# A nanobody against a dinitrogenase iron-molybdenum cofactor biosynthesis domain-containing protein

Target sequence: MTTENVNGLGRQVVAIPVTPTGDVEPRFGRAPEMAIATVEDGAITDWRTEQVGWDVLHDQSEHGQHHARIVRFMRDNSVTVAAAGHMGPPMVNTLGKLGLAVVVGVPEMPARDAVLAVVKRLESEDDK

Starting nanobody, numbered sequentially along the chain: EVQLVESGGGLVQPGGSLTLSCAASGFTFSTALMAWYRQAPGKKRELVAGIIAYGRLSYMDSVKGRFTISRDNAKNSVYLQMNSLRAEDTAVYYCARRPALIDFDGGPARSWGQGTLVTVSS

All structures and binding outcomes here are computed predictions, and none has been measured in an assay.

## CDR2 and the CDR3 strand

Per the model, changing binder tyrosine 54 to leucine and glycine 106 to serine probably lowers affinity sharply. In CDR2, Tyr54 hydrogen-bonds to the backbone of target Met74 and Val79 while nestling against Arg75, Leu98 and Leu100. Leucine loses those bonds and much of the packing, which apparently outweighs a new hydrogen bond from Ser106 to target Arg121.

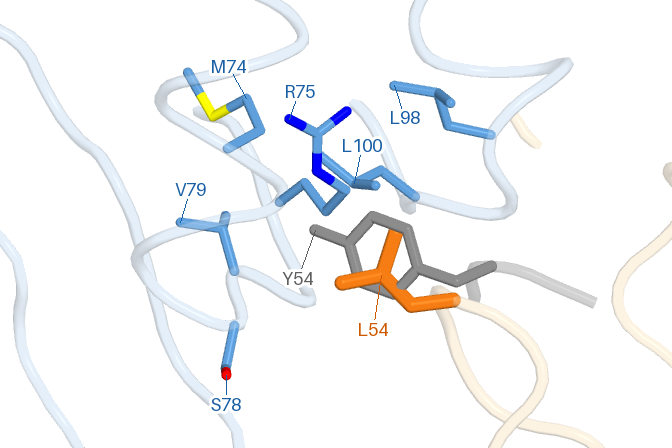
Tyrosine 54 to leucine near target Met74, Val79 and Leu100, with the old side chain gray, the new one orange and target residues blue. Throughout, dashed lines are the polar contacts of just the one model drawn; only those that persist from model to model count as bonds in the text.

As far as predicted binding goes, changing serine 30 to asparagine and phenylalanine 104 to leucine is beneficial, and this variant becomes the running best. In CDR3, Leu104 keeps the backbone pairing with target Val104 and the hydrophobic contacts with Val103, Val106, Ala117 and Val118, trading Gly105 and Pro107 for packing against Arg121. Leucine may fit this aliphatic patch better, although Asn30, now grazing target Gly96 and Lys97, could also contribute.

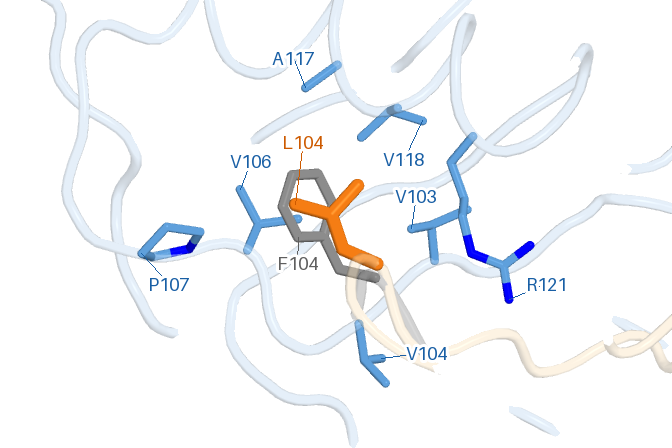
Phenylalanine 104 to leucine among target Val103, Val106, Ala117 and Val118.

## Contacts with the target's two ends

With glycine 55 to alanine, arginine 56 to phenylalanine and arginine 110 to tyrosine in place, modelled binding is far weaker than for the running best. The salt bridges from Arg56 to target Glu4 and from Arg110 to target Asp126 disappear. Phe56 finds target Leu98 and Gly99 instead, but Tyr54 loses its bond to target Met74, so the new packing seems a poor exchange.

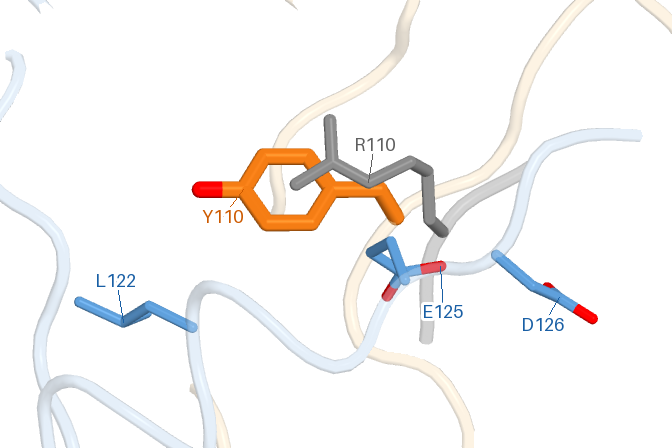
Arginine 110 to tyrosine beside target Leu122, Glu125 and Asp126.

Changing tyrosine 59 to leucine, arginine 98 to tyrosine and arginine 110 to asparagine appears highly detrimental to predicted binding. In the running best, Tyr59 lies along the target's N-terminal segment, Arg98 rests on target Leu122, and Arg110 engages the acidic tail. The variant cannot be placed reliably, perhaps because both ends lose support at once.

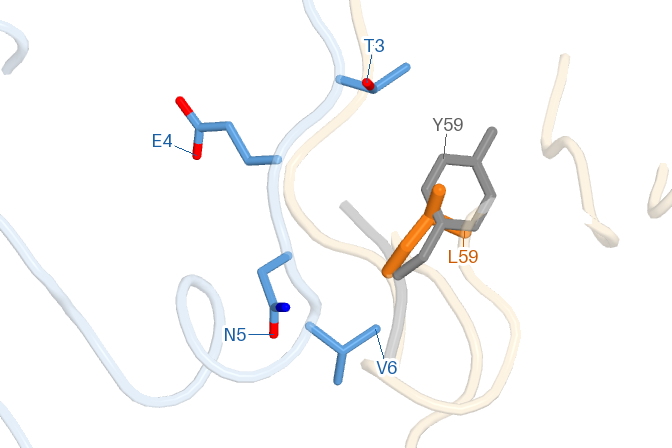
Tyrosine 59 to leucine, overlaid on the earlier pose, near target Thr3, Glu4 and Val6.

For proline 99 to serine, alanine 109 to serine and arginine 110 to phenylalanine, the prediction is improved binding, and all three carry forward. Phe110 gives up the salt bridge but still leans on target Glu125, which binder Tyr37 now contacts too. The backbone hydrogen bond at position 109 moves from target Glu125 to Asp126, while Ser99 makes no lasting contact. The acidic tail therefore seems not to require a positive charge at 110.

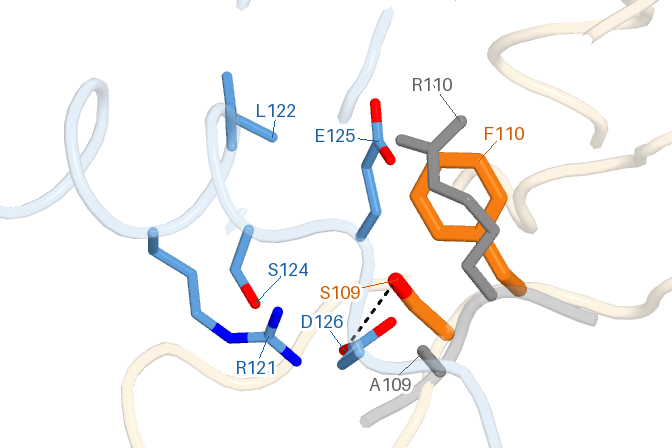
Arginine 110 to phenylalanine and alanine 109 to serine near target Glu125 and Asp126.

## Around CDR1 and CDR2

Changing tyrosine 54 to phenylalanine and proline 108 to lysine probably leaves the modelled nanobody binding much less tightly. Phe54 keeps aromatic packing but has no hydroxyl to offer the backbone of target Met74 and Val79. That suggests the hydroxyl matters, though Lys108 also loosens contact with target Asp126 and the whole pose shifts.

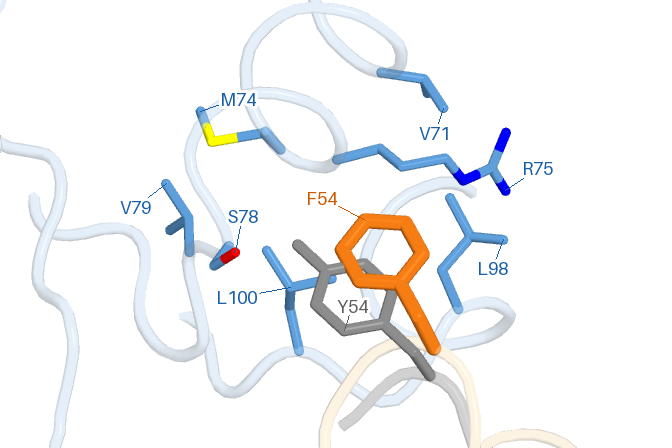
Tyrosine 54 to phenylalanine among target Met74, Arg75, Val79 and Leu98.

Per the model, combining isoleucine 52 to valine, tyrosine 54 to tryptophan, glycine 106 to glutamate and proline 108 to lysine probably lowers affinity greatly. No dependable pose emerges, so the new contacts are unknown. Tryptophan is bulkier than tyrosine and unlikely to reproduce its hydrogen bonds, but the other substitutions may share the blame.

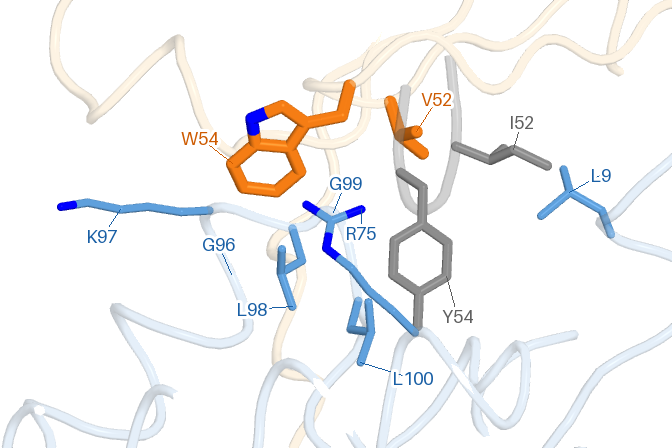
Tyrosine 54 to tryptophan and isoleucine 52 to valine, overlaid on the earlier pose, near target Arg75, Leu98 and Gly99.

As far as computed binding goes, changing threonine 31 to aspartate, leucine 33 to asparagine and tyrosine 59 to aspartate is strongly detrimental. The model finds no convincing arrangement for the complex. These positions at most brush the target in the running best, so their contacts do not explain the loss.

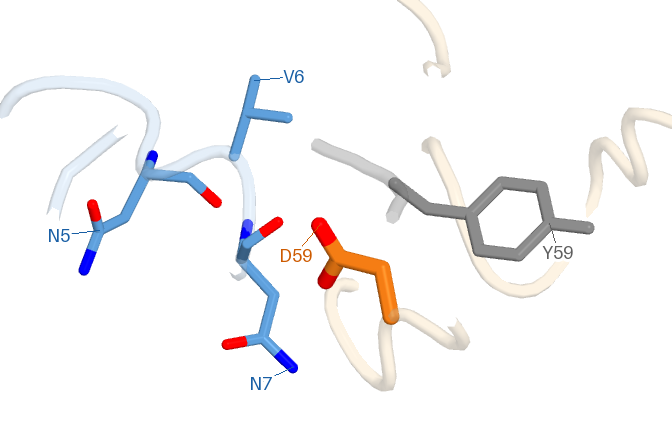
Tyrosine 59 to aspartate, overlaid on the earlier pose, near target Asn5, Val6 and Asn7.

## CDR3 and the target's last helix

With arginine 98 to phenylalanine, leucine 104 to serine, proline 108 to tyrosine and serine 109 to tryptophan in place, predicted binding is far weaker than for the running best. The pose is uncertain. Serine is presumably too small and polar for the patch Leu104 covers, and phenylalanine cannot replace the hydrogen bonds from Arg98 to the backbone of target Arg121, Leu122 and Ser124.

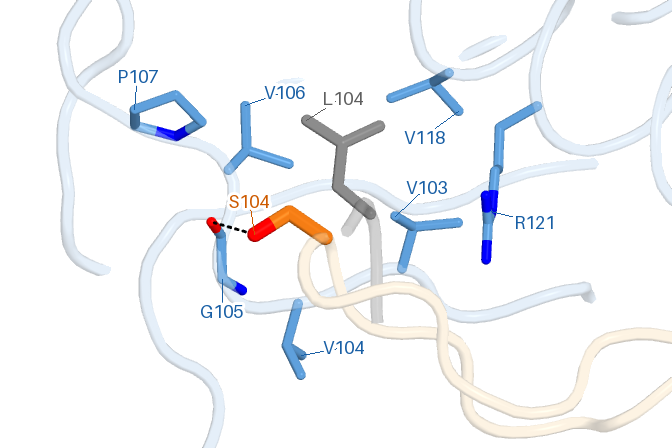
Leucine 104 to serine near target Val103, Val106 and Val118.

Changing leucine 33 to valine, arginine 98 to lysine and proline 108 to alanine appears very harmful to modelled binding. Lys98 keeps the charge but bonds only to the backbone of target Leu122, suggesting that arginine's branched set of hydrogen-bond donors suits the end of this helix. Ala108 also loses proline's packing against target Asp126, while Val33 merely skims target Gly99.

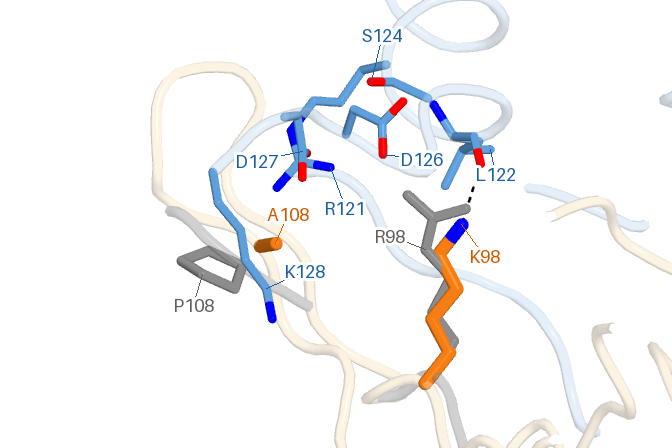
Arginine 98 to lysine and proline 108 to alanine near target Arg121, Leu122, Ser124 and Asp126.

For alanine 32 to tyrosine, alanine 53 to threonine, arginine 98 to tyrosine and glycine 107 to tryptophan, the prediction is greatly weakened binding. No trustworthy pose results. In the running best, Ala32, Ala53 and Gly107 meet target Ala101, Thr80 and Arg121, respectively. Larger side chains may crowd these spots, on top of the cost of removing Arg98.

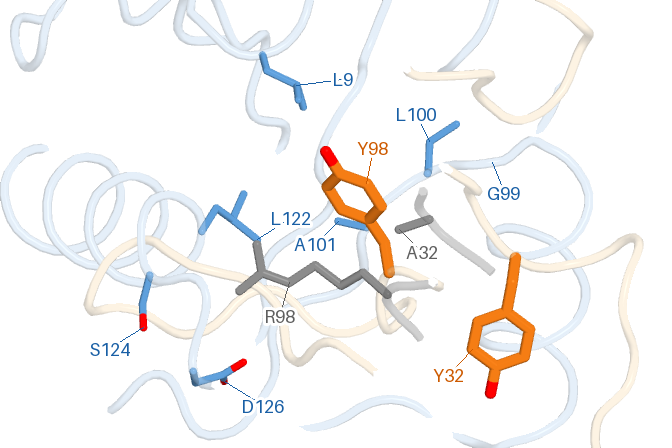
Arginine 98 to tyrosine and alanine 32 to tyrosine, overlaid on the earlier pose, near target Ala101, Leu122 and Ser124.

## Across the three CDRs

Changing threonine 31 to valine, methionine 34 to glutamate, aspartate 103 to phenylalanine and proline 108 to arginine probably leaves the modelled nanobody binding more tightly, and all four carry forward. Phe103 adds hydrophobic packing against target Val104 while keeping its backbone bond to target Arg121, and Arg108 lies against target Lys128. Val31 and Glu34 gain no contacts, but nearby Asn30 now engages target Asn93, Gly96 and Lys97. The benefit could come from either loop.

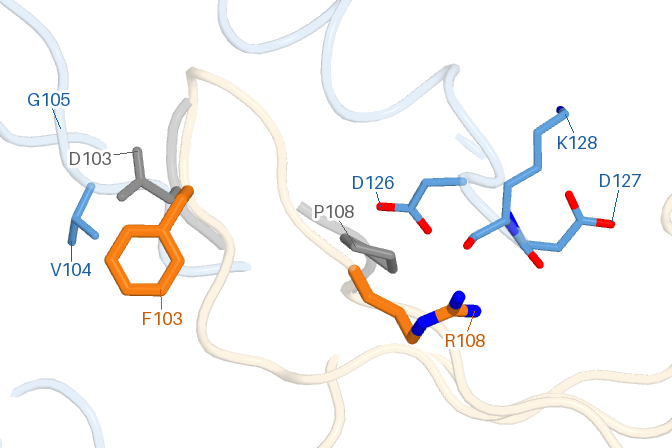
Proline 108 to arginine and aspartate 103 to phenylalanine near target Val104 and Lys128.

Per the model, combining isoleucine 52 to proline, tyrosine 54 to asparagine, serine 58 to glutamate and serine 109 to glutamate probably cuts affinity severely. Without a reliable pose, the reasons are guesses. Asparagine lacks tyrosine's reach, proline may distort CDR2, and Glu109 puts a negative charge where serine hydrogen-bonds to target Asp126.

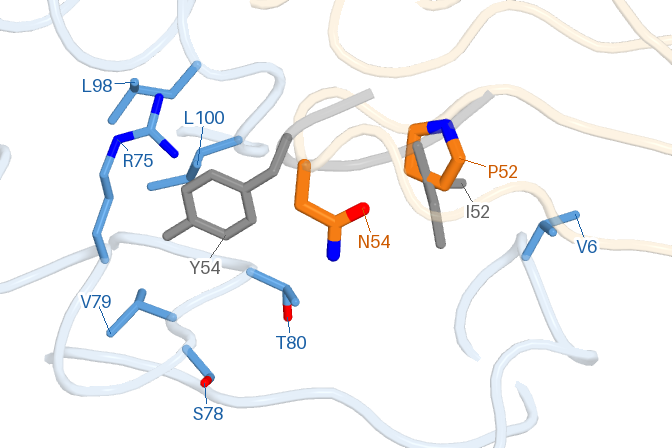
Tyrosine 54 to asparagine and isoleucine 52 to proline, overlaid on the earlier pose, near target Val6, Arg75 and Val79.

As far as predicted binding goes, changing arginine 98 to asparagine and isoleucine 102 to methionine is very damaging. Met102 preserves the backbone pairing with target Val102 and Val104, though it swaps packing against target Val103 for Leu122. The shorter Asn98 loses all of arginine's hydrogen bonds, which seems the likelier cause.

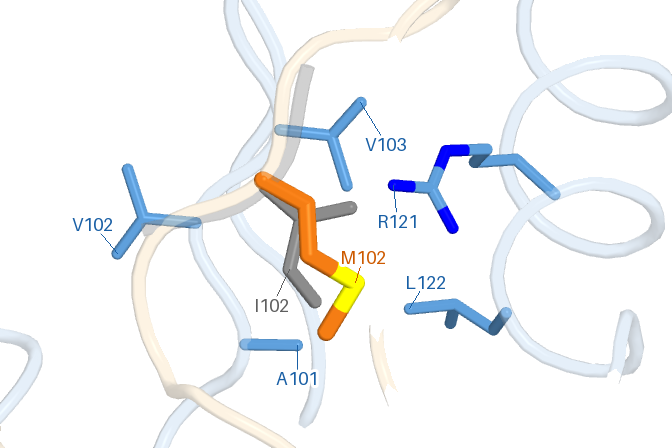
Isoleucine 102 to methionine near target Val102, Val103, Arg121 and Leu122.

With asparagine 30 to isoleucine and phenylalanine 110 to leucine in place, computed binding is weaker than for the running best. Ile30 touches target Asn93 but no longer hydrogen-bonds to it. Leu110 lets go of target Glu125 and Asp126, and binder Tyr37 and Arg98 lose contacts too, so the ring may help hold the tail in position.

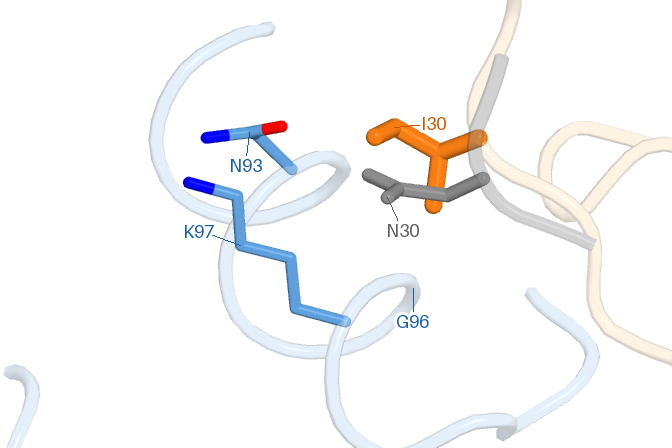
Asparagine 30 to isoleucine beside target Asn93, Gly96 and Lys97.

Changing glutamate 34 to methionine, arginine 56 to lysine, leucine 104 to phenylalanine and phenylalanine 110 to isoleucine appears strongly detrimental to predicted binding. Phe104 recovers its starting contacts, and positions 34 and 56 hardly engage the target. Ile110 only grazes target Glu125 and Asn30 loses its bonds to target Asn93, which together may explain the decline.

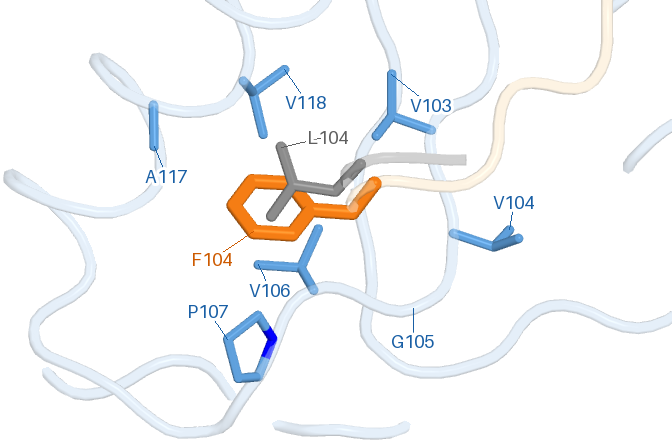
Leucine 104 to phenylalanine among target Val103, Val106, Pro107 and Val118.

## The whole interface

The best design overall is the variant that introduces Val31, Glu34, Phe103 and Arg108, retaining the earlier Asn30, Ser99, Leu104, Ser109 and Phe110. It is predicted to bind far better than the starting nanobody, with a confidently modelled interface.

Final sequence: EVQLVESGGGLVQPGGSLTLSCAASGFTFNVALEAWYRQAPGKKRELVAGIIAYGRLSYMDSVKGRFTISRDNAKNSVYLQMNSLRAEDTAVYYCARRSALIFLDGGRSFSWGQGTLVTVSS

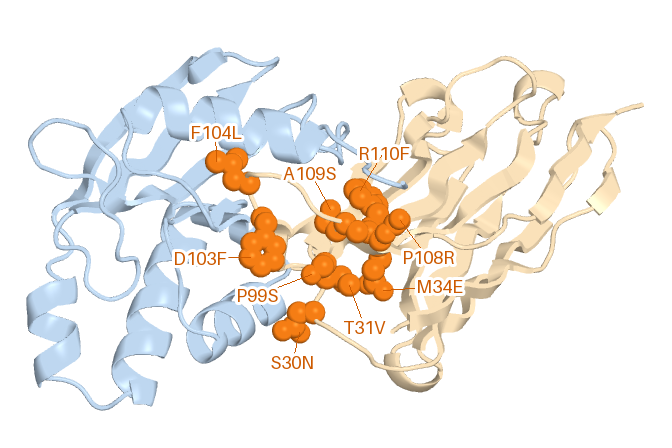
The final complex, with the target pale blue, the binder pale orange and side chains that differ from the start as orange spheres.

Every variant combines substitutions, so preferences at single positions are inferences. The predictions favor a CDR3 whose backbone at 100, 102 and 104 pairs with target Val102 and Val104, with hydrophobic side chains from 101 to 104 covering that strand and the neighboring helix. They also favor Tyr54, for its ring and hydroxyl, and Arg98, for its multiple bonds to the target backbone. Every variant replacing either is predicted to bind far worse, even with phenylalanine at 54 or lysine at 98.

At the edges, the predictions favor small hydrogen-bonding side chains at 30 and 109 and phenylalanine at 110, while framework Arg45 forms salt bridges with target Glu125 and Asp127. They argue against a small polar residue at 104, aliphatic replacements at 110, glutamate at 109 beside the acidic tail, and added bulk at 32, 53 and 107.